The target is a bacterial malate dehydrogenase.

Target sequence: MLTDNSNLADAISNVTTLFRRFHYISRQLRSRHADRETIKIKDEYDVQDLLQALLRIYFDDIRREEWNPSYAGGSTRSDFLLKKEQIVLEIKKTRSSMSDKELGEQLIIDVAKYRQHPDCKMLICFVYDPEGIIGNPKGIEDDLNLLSTEQMKVLTIIEPK

Starting minibinder sequence: SEVRRRIEERLRRIRELGVDPKDYARSARGADEDSLEELIDLALDLAREYRKAGREDDAREAAIALTIFLFLLHLLQ

Predicted complex (target, then binder):
């Protein structure tokens, strides 16, 4: 079912549907009949490439914007900006060396960074954790979601759980 | 070549199913379940044929098309 992005709630629902179903699709790619070659998801760049294509199902104007936050000395580029909706998407894939603490710290940095962005109304962080590296994904999600302000809402989605 | 012929044949069939290889995501939004199942097989075959031809970028695009078709099929089921 494809829902139009007629308001912000619909846009958020479409993004979260994509993120929550991503692992199911990833598993289907691995379960194709014998020896048939398919795409493999090894790192977060593979996740980004696939999500860029899937996001085009719902969104027309998807950008990667370079921008300089006031506390950083260099330029910063988001993984994705849904320009019309003013939603930034940040994508992470876990690795065996990553801890809950390291993930949480990276996500907090992203929140702080995008709070200073003039056009970002919402930050959605997707963490793809296919090997179950993160011990307490719900706790991290809840903690990060509490960082929402009137100026910028935060939604963190760690999948699968 | 035989590889080139198989690539052209599959692209033709994708277009016959109403899907534009220049924009898989948008053009496949309205495809029905039977079409999507055929598109999945076509995309897999294209990825294989492109790799045989040494066309790795095209093979990756075909694999991305496969992902789009699987996601759309999942939404219908």
């Amino acid at each position: 079912m494809l829902t139009d992005n007629s308001n912000l709630a619909d846009a958020i629902s479409n993004v979260t549907t994509l993120f929550r179903r991503f692992h199911y699709i990833s598993r289907q790619l691995r379960s194709r009949h014998a020896d048939r070659e398919t795409i493999k998801i090894k790192d977060e760049y593979d996740v980004q490439d696939l999500l860029q294509a899937l996001l085009r199902i719902y969104f027309d104007d998807i950008r990667r914007e370079e921008w300089n936050p006031s506390y950083a000395g260099g330029s910063t580029r988001s993984d994705f900006l849904l320009k019309k909706e003013q939603i930034v998407l940040e994508i992470k894939k876990t690795r065996s060396s990553m801890s809950d603490k390291e993930l949480g710290e990276q996500l907090i940095i992203d929140v702080a960074k995008y709070r200073q962005h003039p056009d970002c109304k919402m930050l959605i962080c997707f963490v793809y954790d296919p090997e179950g590296i993160i011990g307490n994904p719900k706790g991290i999600e809840d903690d990060l979601n509490l960082l929402s302000t009137e100026q910028m809402k935060v939604l963190t989605i760690i999948e699968p759980k | 070549s035989e590889v080139r012929r198989r690539i052209e044949e599959r692209l033709r069939r994708i277009r016959e199913l109403g899907v534009d290889p220049k924009d898989y995501a948008r053009s496949a939004r309205g495809a029905d379940e039977d079409s999507l199942e055929e598109l999945i097989d076509l995309a897999l075959d294209l990825a294989r044929e492109y790799r045989k031809a040494g066309r790795e970028d095209d093979a990756r695009e075909a694999a991305i098309a496969l992902t789009i078709f699987l996601f759309l099929l999942h939404l219908l089921q």

Every structure and every change in binding described here is a computational prediction, and none has been confirmed by measurement.

## Candidate 1: I68R

The starting design is our first baseline, the design a candidate has to beat. Its I68, on helix 4, rests against the target's A53 and I57. Next to this baseline, the I68R variant is predicted to bind worse, and no reliable bound structure emerges. Arginine probably fits poorly because it brings a charge to a nonpolar patch. I68 stays.

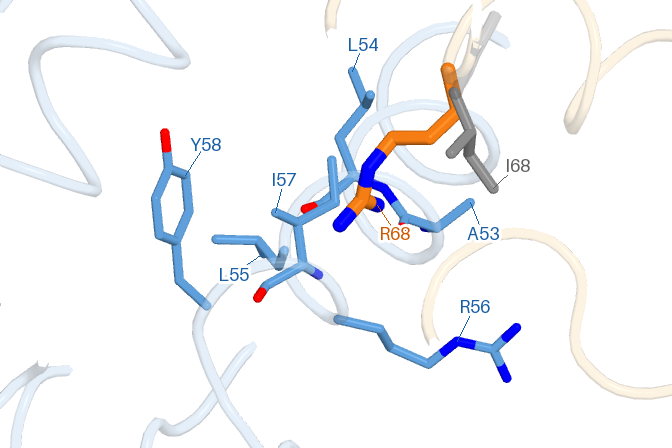
I68R overlaid on the baseline's pose near target A53 and I57, with the old side chain gray, the new one orange and target residues blue. Dashes in these pictures mark polar contacts in a single prediction; only those that persist from model to model count as bonds in the text.

## Candidate 2: D23E and D45Y

Binder loop residue D23 forms a salt bridge with target R56, while D45 on helix 3 has no steady partner on the target. With D23E and D45Y, binding is expected to decrease, so neither is kept. The variant's placement is uncertain. Glutamate preserves the charge but may reach too far, or the bulky tyrosine may be responsible.

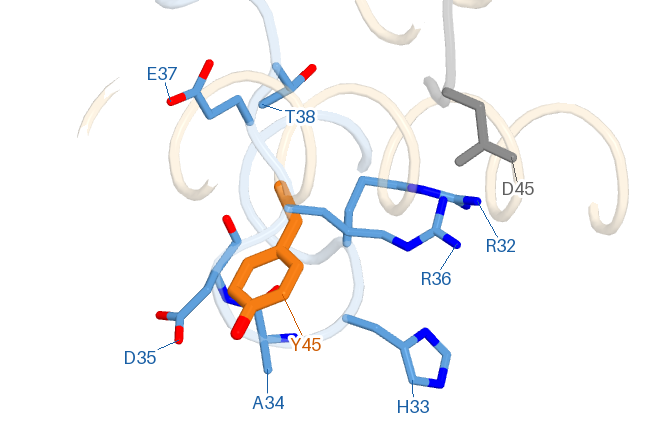
D45Y overlaid on the baseline's pose, beside target residues R32 through T38.

## Candidate 3: L70F

L70, on binder helix 4, lies against I25, Q28 and L29 of a target helix. Modelling L70F suggests far better binding, and it becomes the baseline.

Phenylalanine keeps those partners and also reaches target R32 and H33, so its broad ring likely covers this surface more fully. Elsewhere, binder R26, R48 and I64 gain contacts with target R56, E37 and I39, respectively, while binder T67 loses touch with target L54.

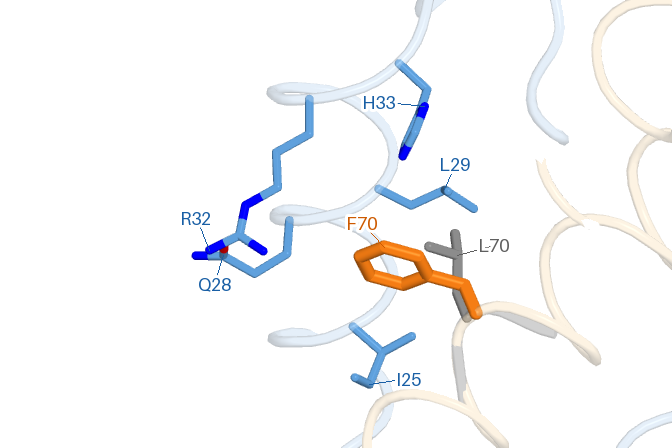
L70F among target I25, Q28, L29, R32 and H33.

## Candidate 4: R29Y and F70L

R29 on binder helix 2 leans on target L2 and I57. Here it becomes tyrosine, while F70 gives up its ring and returns to leucine. Compared with the baseline, this variant is predicted to bind far worse, with no dependable pose. Undoing L70F is a plausible cause, which leaves the effect of R29Y unclear. Both are dropped.

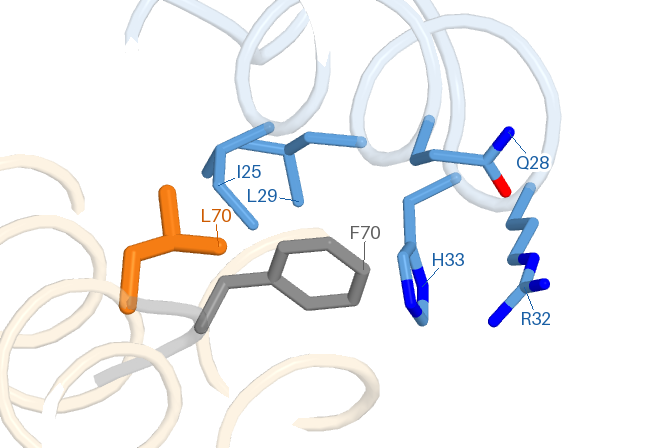
F70L overlaid on the baseline's pose, with target I25, Q28, L29, R32 and H33.

## Candidate 5: A25W and T67L

Two small binder residues grow: A25 on helix 2, which touches target R56 and I57, and T67 on helix 4, which touches target L29 and L50. Binding is expected to fall sharply, and the baseline stands. The complex cannot be modelled with confidence. Crowding is a reasonable guess, though either mutation could be the source.

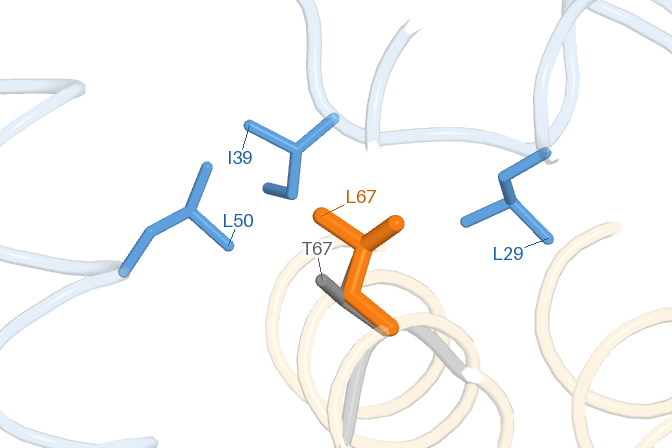
T67L overlaid on the baseline's pose, near target L29, I39 and L50.

## Candidate 6: F70N and L75F

On binder helix 4, F70 covers the target patch around I25 and L29, whereas L75 only grazes target T17, R21 and Y58. Evaluating F70N with L75F suggests much poorer binding, and neither is adopted. There is no trustworthy structure to inspect, but a small, polar asparagine seems a poor substitute for the ring. L75F may add its own cost.

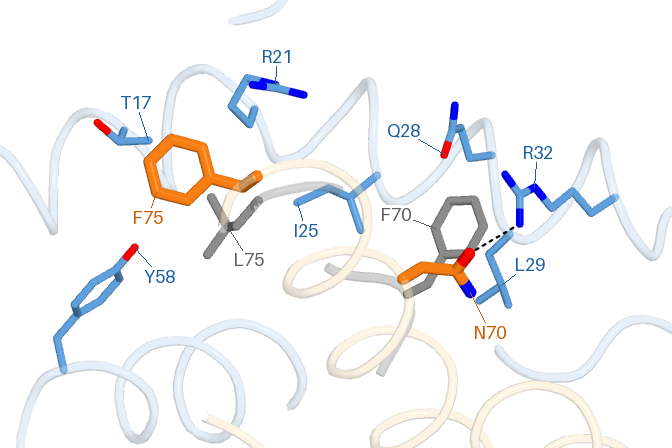
F70N and L75F with target residues including R21, I25, L29 and Y58.

## Candidate 7: L17I

L17 sits on binder helix 1 and makes no lasting contact with the target. Isoleucine simply moves its branch point closer to the backbone. Against the baseline, L17I is predicted to bind far worse, without a convincing bound arrangement. The contacts do not explain this result, and leucine stays.

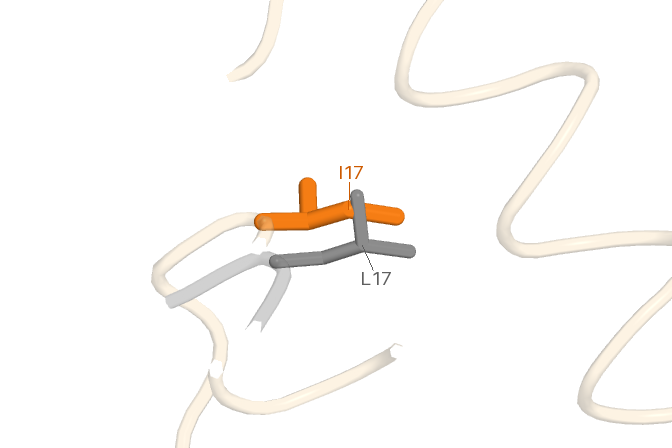
L17I, with no target residue close enough to draw.

## Candidate 8: R4E and L66A

R4 on binder helix 1 has no regular target partner, and L66 on helix 4 touches target L29. With R4E and L66A in place, binding is expected to increase, and both join the baseline.

Neither new residue steadily touches the target. On binder helix 3, however, L44 now meets target R36 and T38, and D41 gains a backbone hydrogen bond with R36, while binder R48 loses its own to target E37. Alanine may let helix 3 settle against this target loop, but the charge reversal could matter too.

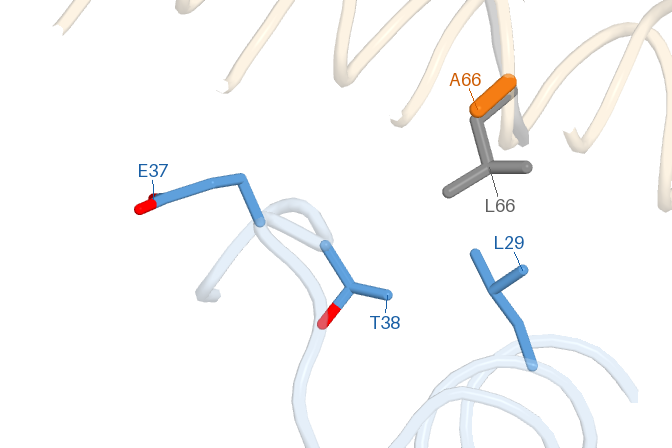
L66A near target L29, E37 and T38.

## Candidate 9: L72W

L72 on binder helix 4 sits against target I57. Modelling L72W points to much weaker binding and gives no well-defined pose, so leucine remains. Binder A25, R29 and I68 also gather around I57, and there may be too little room among them for tryptophan.

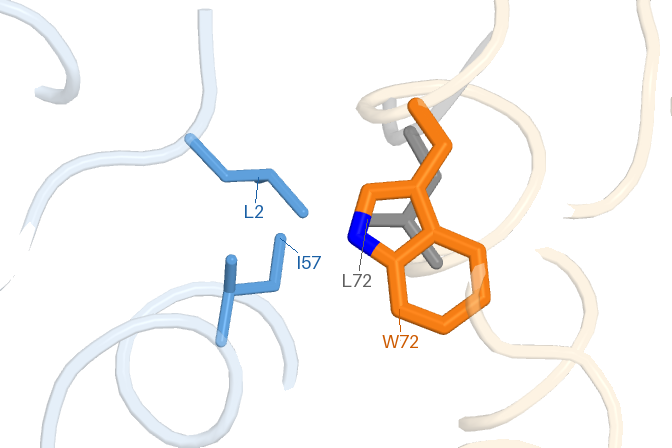
L72W beside target L2 and I57.

## Candidate 10: D23M

This mutation puts an uncharged side chain in the binder loop, where D23 pairs with target R56. Next to the baseline, D23M is predicted to bind worse and is set aside.

Methionine finds no steady partner, and binder R26 also loses contact with R56. New contacts form with target L2 and D4, but apparently do not make up for the missing salt bridge.

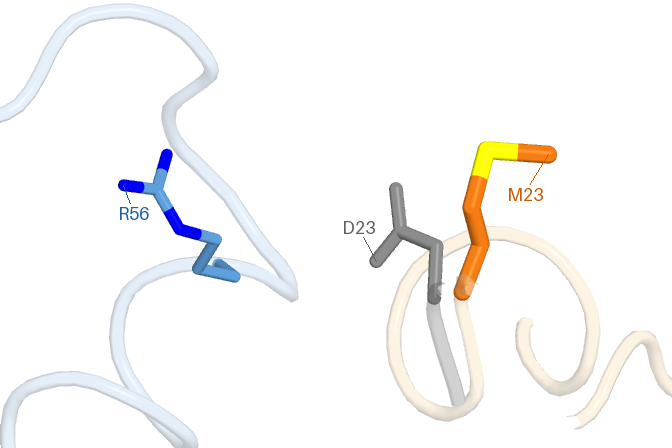
D23M next to target R56.

## Candidate 11: A47G and F70Y

A47 on binder helix 3 just brushes target E37, and binder F70 lies across target I25, Q28, L29 and R32. With A47G and F70Y, binding is expected to stay about level, so the baseline is unchanged.

Glycine has no steady contact, and helix 3 loses some contact with target R36 and T38. Tyrosine keeps all of phenylalanine's partners, suggesting that either aromatic ring can serve, although the two mutations could be offsetting each other.

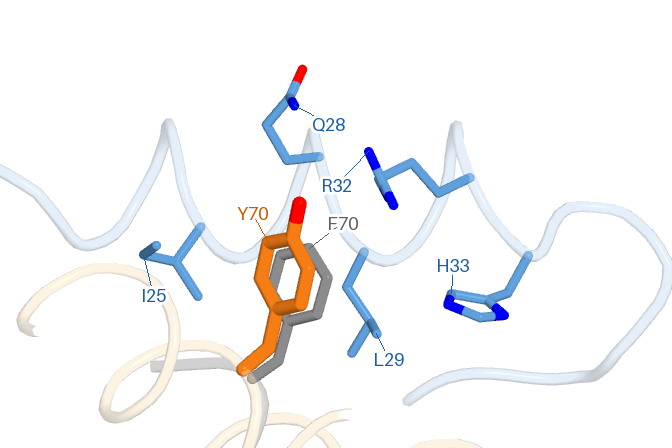
F70Y with target I25, Q28, L29, R32 and H33.

## Candidate 12: F71D

F71 on binder helix 4 nestles among target L18, I25 and L54. Evaluating F71D suggests far poorer binding, and the binder can no longer be placed reliably. Aspartate would leave much of this greasy pocket empty, and burying its charge away from water is likely costly. F71 is retained.

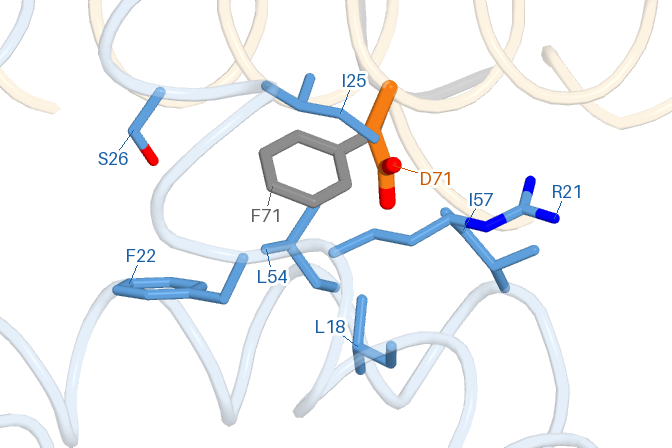
F71D overlaid on the baseline's pose, among target residues including L18, I25 and L54.

## Candidate 13: R26Y and T67I

R26 on binder helix 2 makes a salt bridge with target D60 and lies against target R56 despite their like charges. Binder T67 touches target L29 and L50. Relative to the baseline, the double mutant is predicted to bind worse and is not kept.

Y26 still touches R56 but loses the salt bridge, while I67 keeps its neighbors and adds target I39. The lost charge pair may outweigh the extra packing, though neither mutation is tested alone.

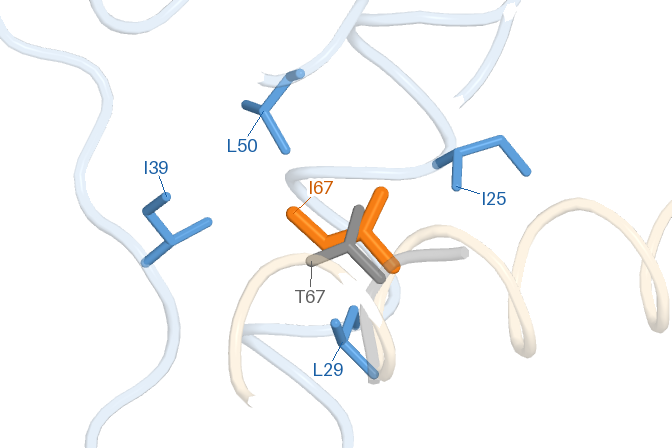
T67I among target I25, L29, I39 and L50.

## Candidate 14: R48A and A63W

R48 on binder helix 3 only skims target E37, and A63 on helix 4 touches target I39. Once R48A and A63W are made, binding is expected to increase, and both are carried forward.

Tryptophan spreads along target E37, T38 and I39 and hydrogen-bonds to the backbone of E37. A48 has no steady contact. Binder R26 also gains a hydrogen bond to the backbone of target I57, while binder R60 leaves I39. A large ring with a hydrogen-bond donor plausibly suits this loop, but removing the arginine may contribute.

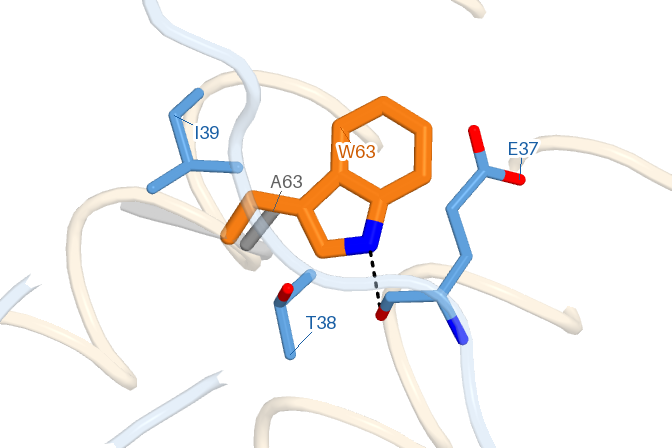
A63W alongside target E37, T38 and I39.

## Candidate 15: L17I and E61D

L17I returns on binder helix 1, now paired with E61D on helix 4. Neither original residue consistently touches the target. Modelling the pair suggests essentially unchanged binding, and the baseline holds. The replacements make no steady contacts either. The large predicted loss in candidate 7 does not recur, for reasons the contacts do not reveal.

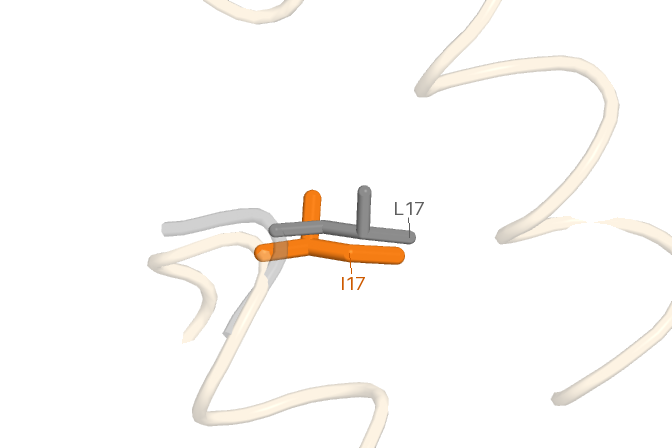
L17I, with no target residue near enough to appear.

## Candidate 16: R51P and F70D

R51 on binder helix 3 forms a salt bridge with target E37, while binder F70 covers target I25, Q28, L29 and R32. Beside the baseline, this variant is predicted to bind far worse and is discarded.

Proline loses the salt bridge and may distort its helix. D70 pairs with R32 and still touches I25 and L29, but no longer Q28. The new charge pair apparently cannot offset the combined loss of ring and arginine.

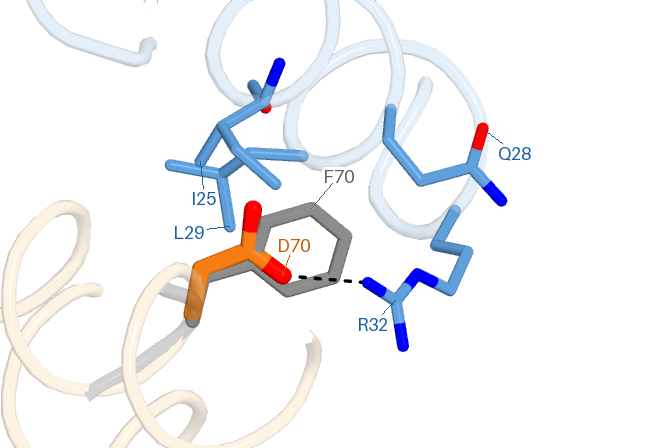
F70D with target I25, Q28, L29 and R32.

## Candidate 17: I68V and F71L

Two nonpolar residues on binder helix 4 shrink. I68 touches target A53, L54 and I57, and F71 touches target L18, I25, L54, I57 and Y58. Binding is expected to drop steeply, so both originals stay.

V68 keeps the same partners and L71 loses only Y58. Binder A25 also loses target I57, and helix 3 contacts rearrange. Smaller side chains can touch nearly the same neighbors while filling the space less well, which may be what happens here.

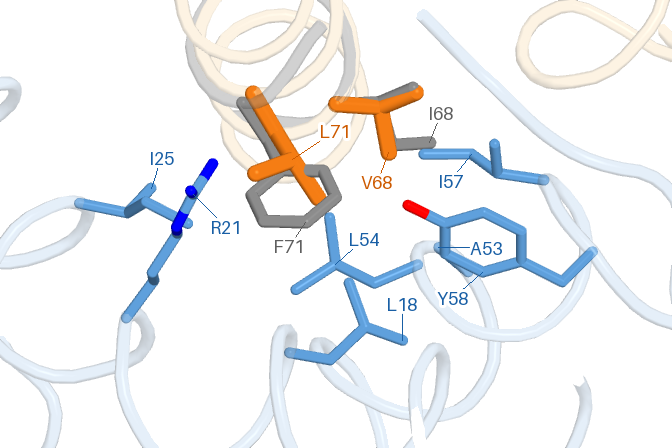
I68V and F71L among target residues including L18, I25, A53, L54, I57 and Y58.

## Candidate 18: R26V and I40H

Binder R26 touches target R56, pairs with target D60 and hydrogen-bonds to the backbone of target I57. I40 on binder helix 3 rests on target H33. Evaluating R26V with I40H suggests much poorer binding, and neither is kept.

Valine retains only the R56 contact. H40 adds a hydrogen bond to H33 and binder R29 takes over D60, but binder F71 slips away from target I57 and Y58. As in candidate 13, losing R26 may be costly, although a second mutation again clouds the picture.

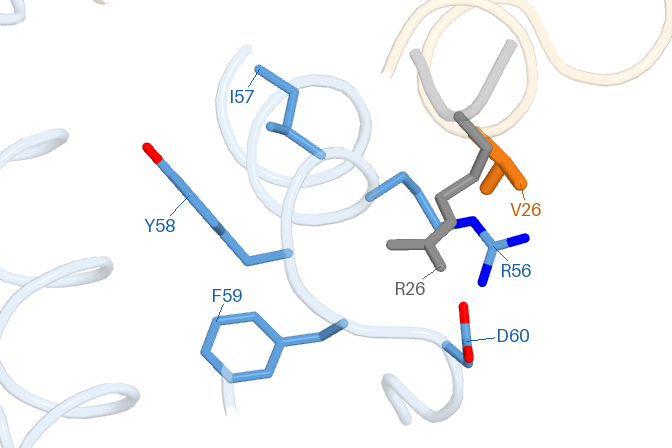
R26V beside target residues R56 through D60.

## Candidate 19: R29L and D45I

R29 on binder helix 2 touches target L2 and I57 and hydrogen-bonds to the latter's backbone. D45 on helix 3 now has a salt bridge with target R36. Next to the baseline, the variant is predicted to bind far worse, with no reliable pose, and is dropped. Neither nonpolar replacement can make those polar interactions, which probably accounts for the loss.

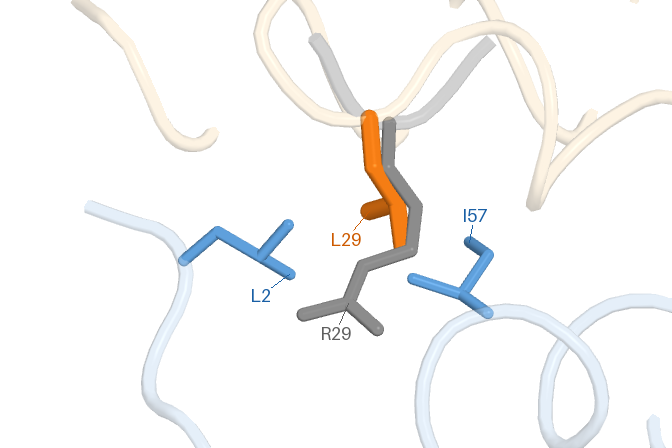
R29L overlaid on the baseline's pose, near target L2 and I57.

## What this target wants

The best design overall is candidate 14, which carries R4E, R48A, A63W, L66A and L70F. It is predicted to bind far better than the start, with a confidently modelled interface.

Final sequence: SEVERRIEERLRRIRELGVDPKDYARSARGADEDSLEELIDLALDLAAEYRKAGREDDAREAWIAATIFFFLLHLLQ

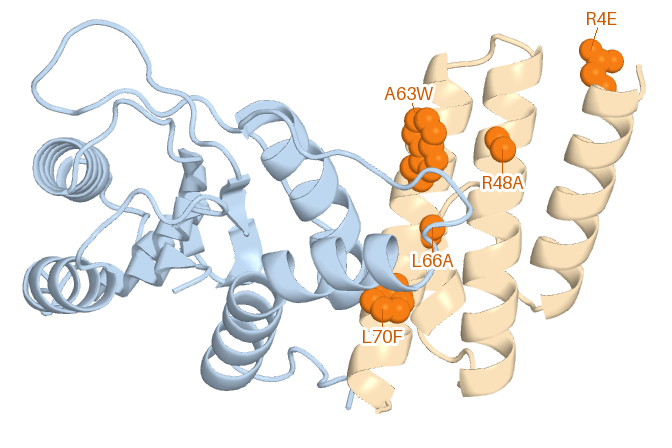
The whole final complex, with the target pale blue, the binder pale orange and side chains that differ from the start as orange spheres.

The predictions favor a closely fitted, mostly nonpolar face on binder helix 4. The clearest preference is an aromatic ring at position 70, lying across target I25, Q28, L29 and R32. Binder F71 fills the pocket around target L18 and L54, while binder I68 and L72 meet target I57. Tryptophan at 63, against the target's E37 to I39 loop, and alanine at 66 are also favored, though each was tested only with another mutation.

Around that core, the predictions favor keeping complementary charges. Binder D23 pairs with target R56, the only such pair probed by a lone mutation. Binder R26, D45 and R51 pair with target D60, R36 and E37, respectively, and binder R29 bonds to the backbone of target I57.

The predictions argue against charges at binder positions 68 and 71 and against tryptophan at 72. With less certainty, because the mutations came in pairs, they also disfavor small polar residues at 70, shrinking 68 and 71 together, enlarging 25 and 67 together, and trading the surrounding charged residues for uncharged ones.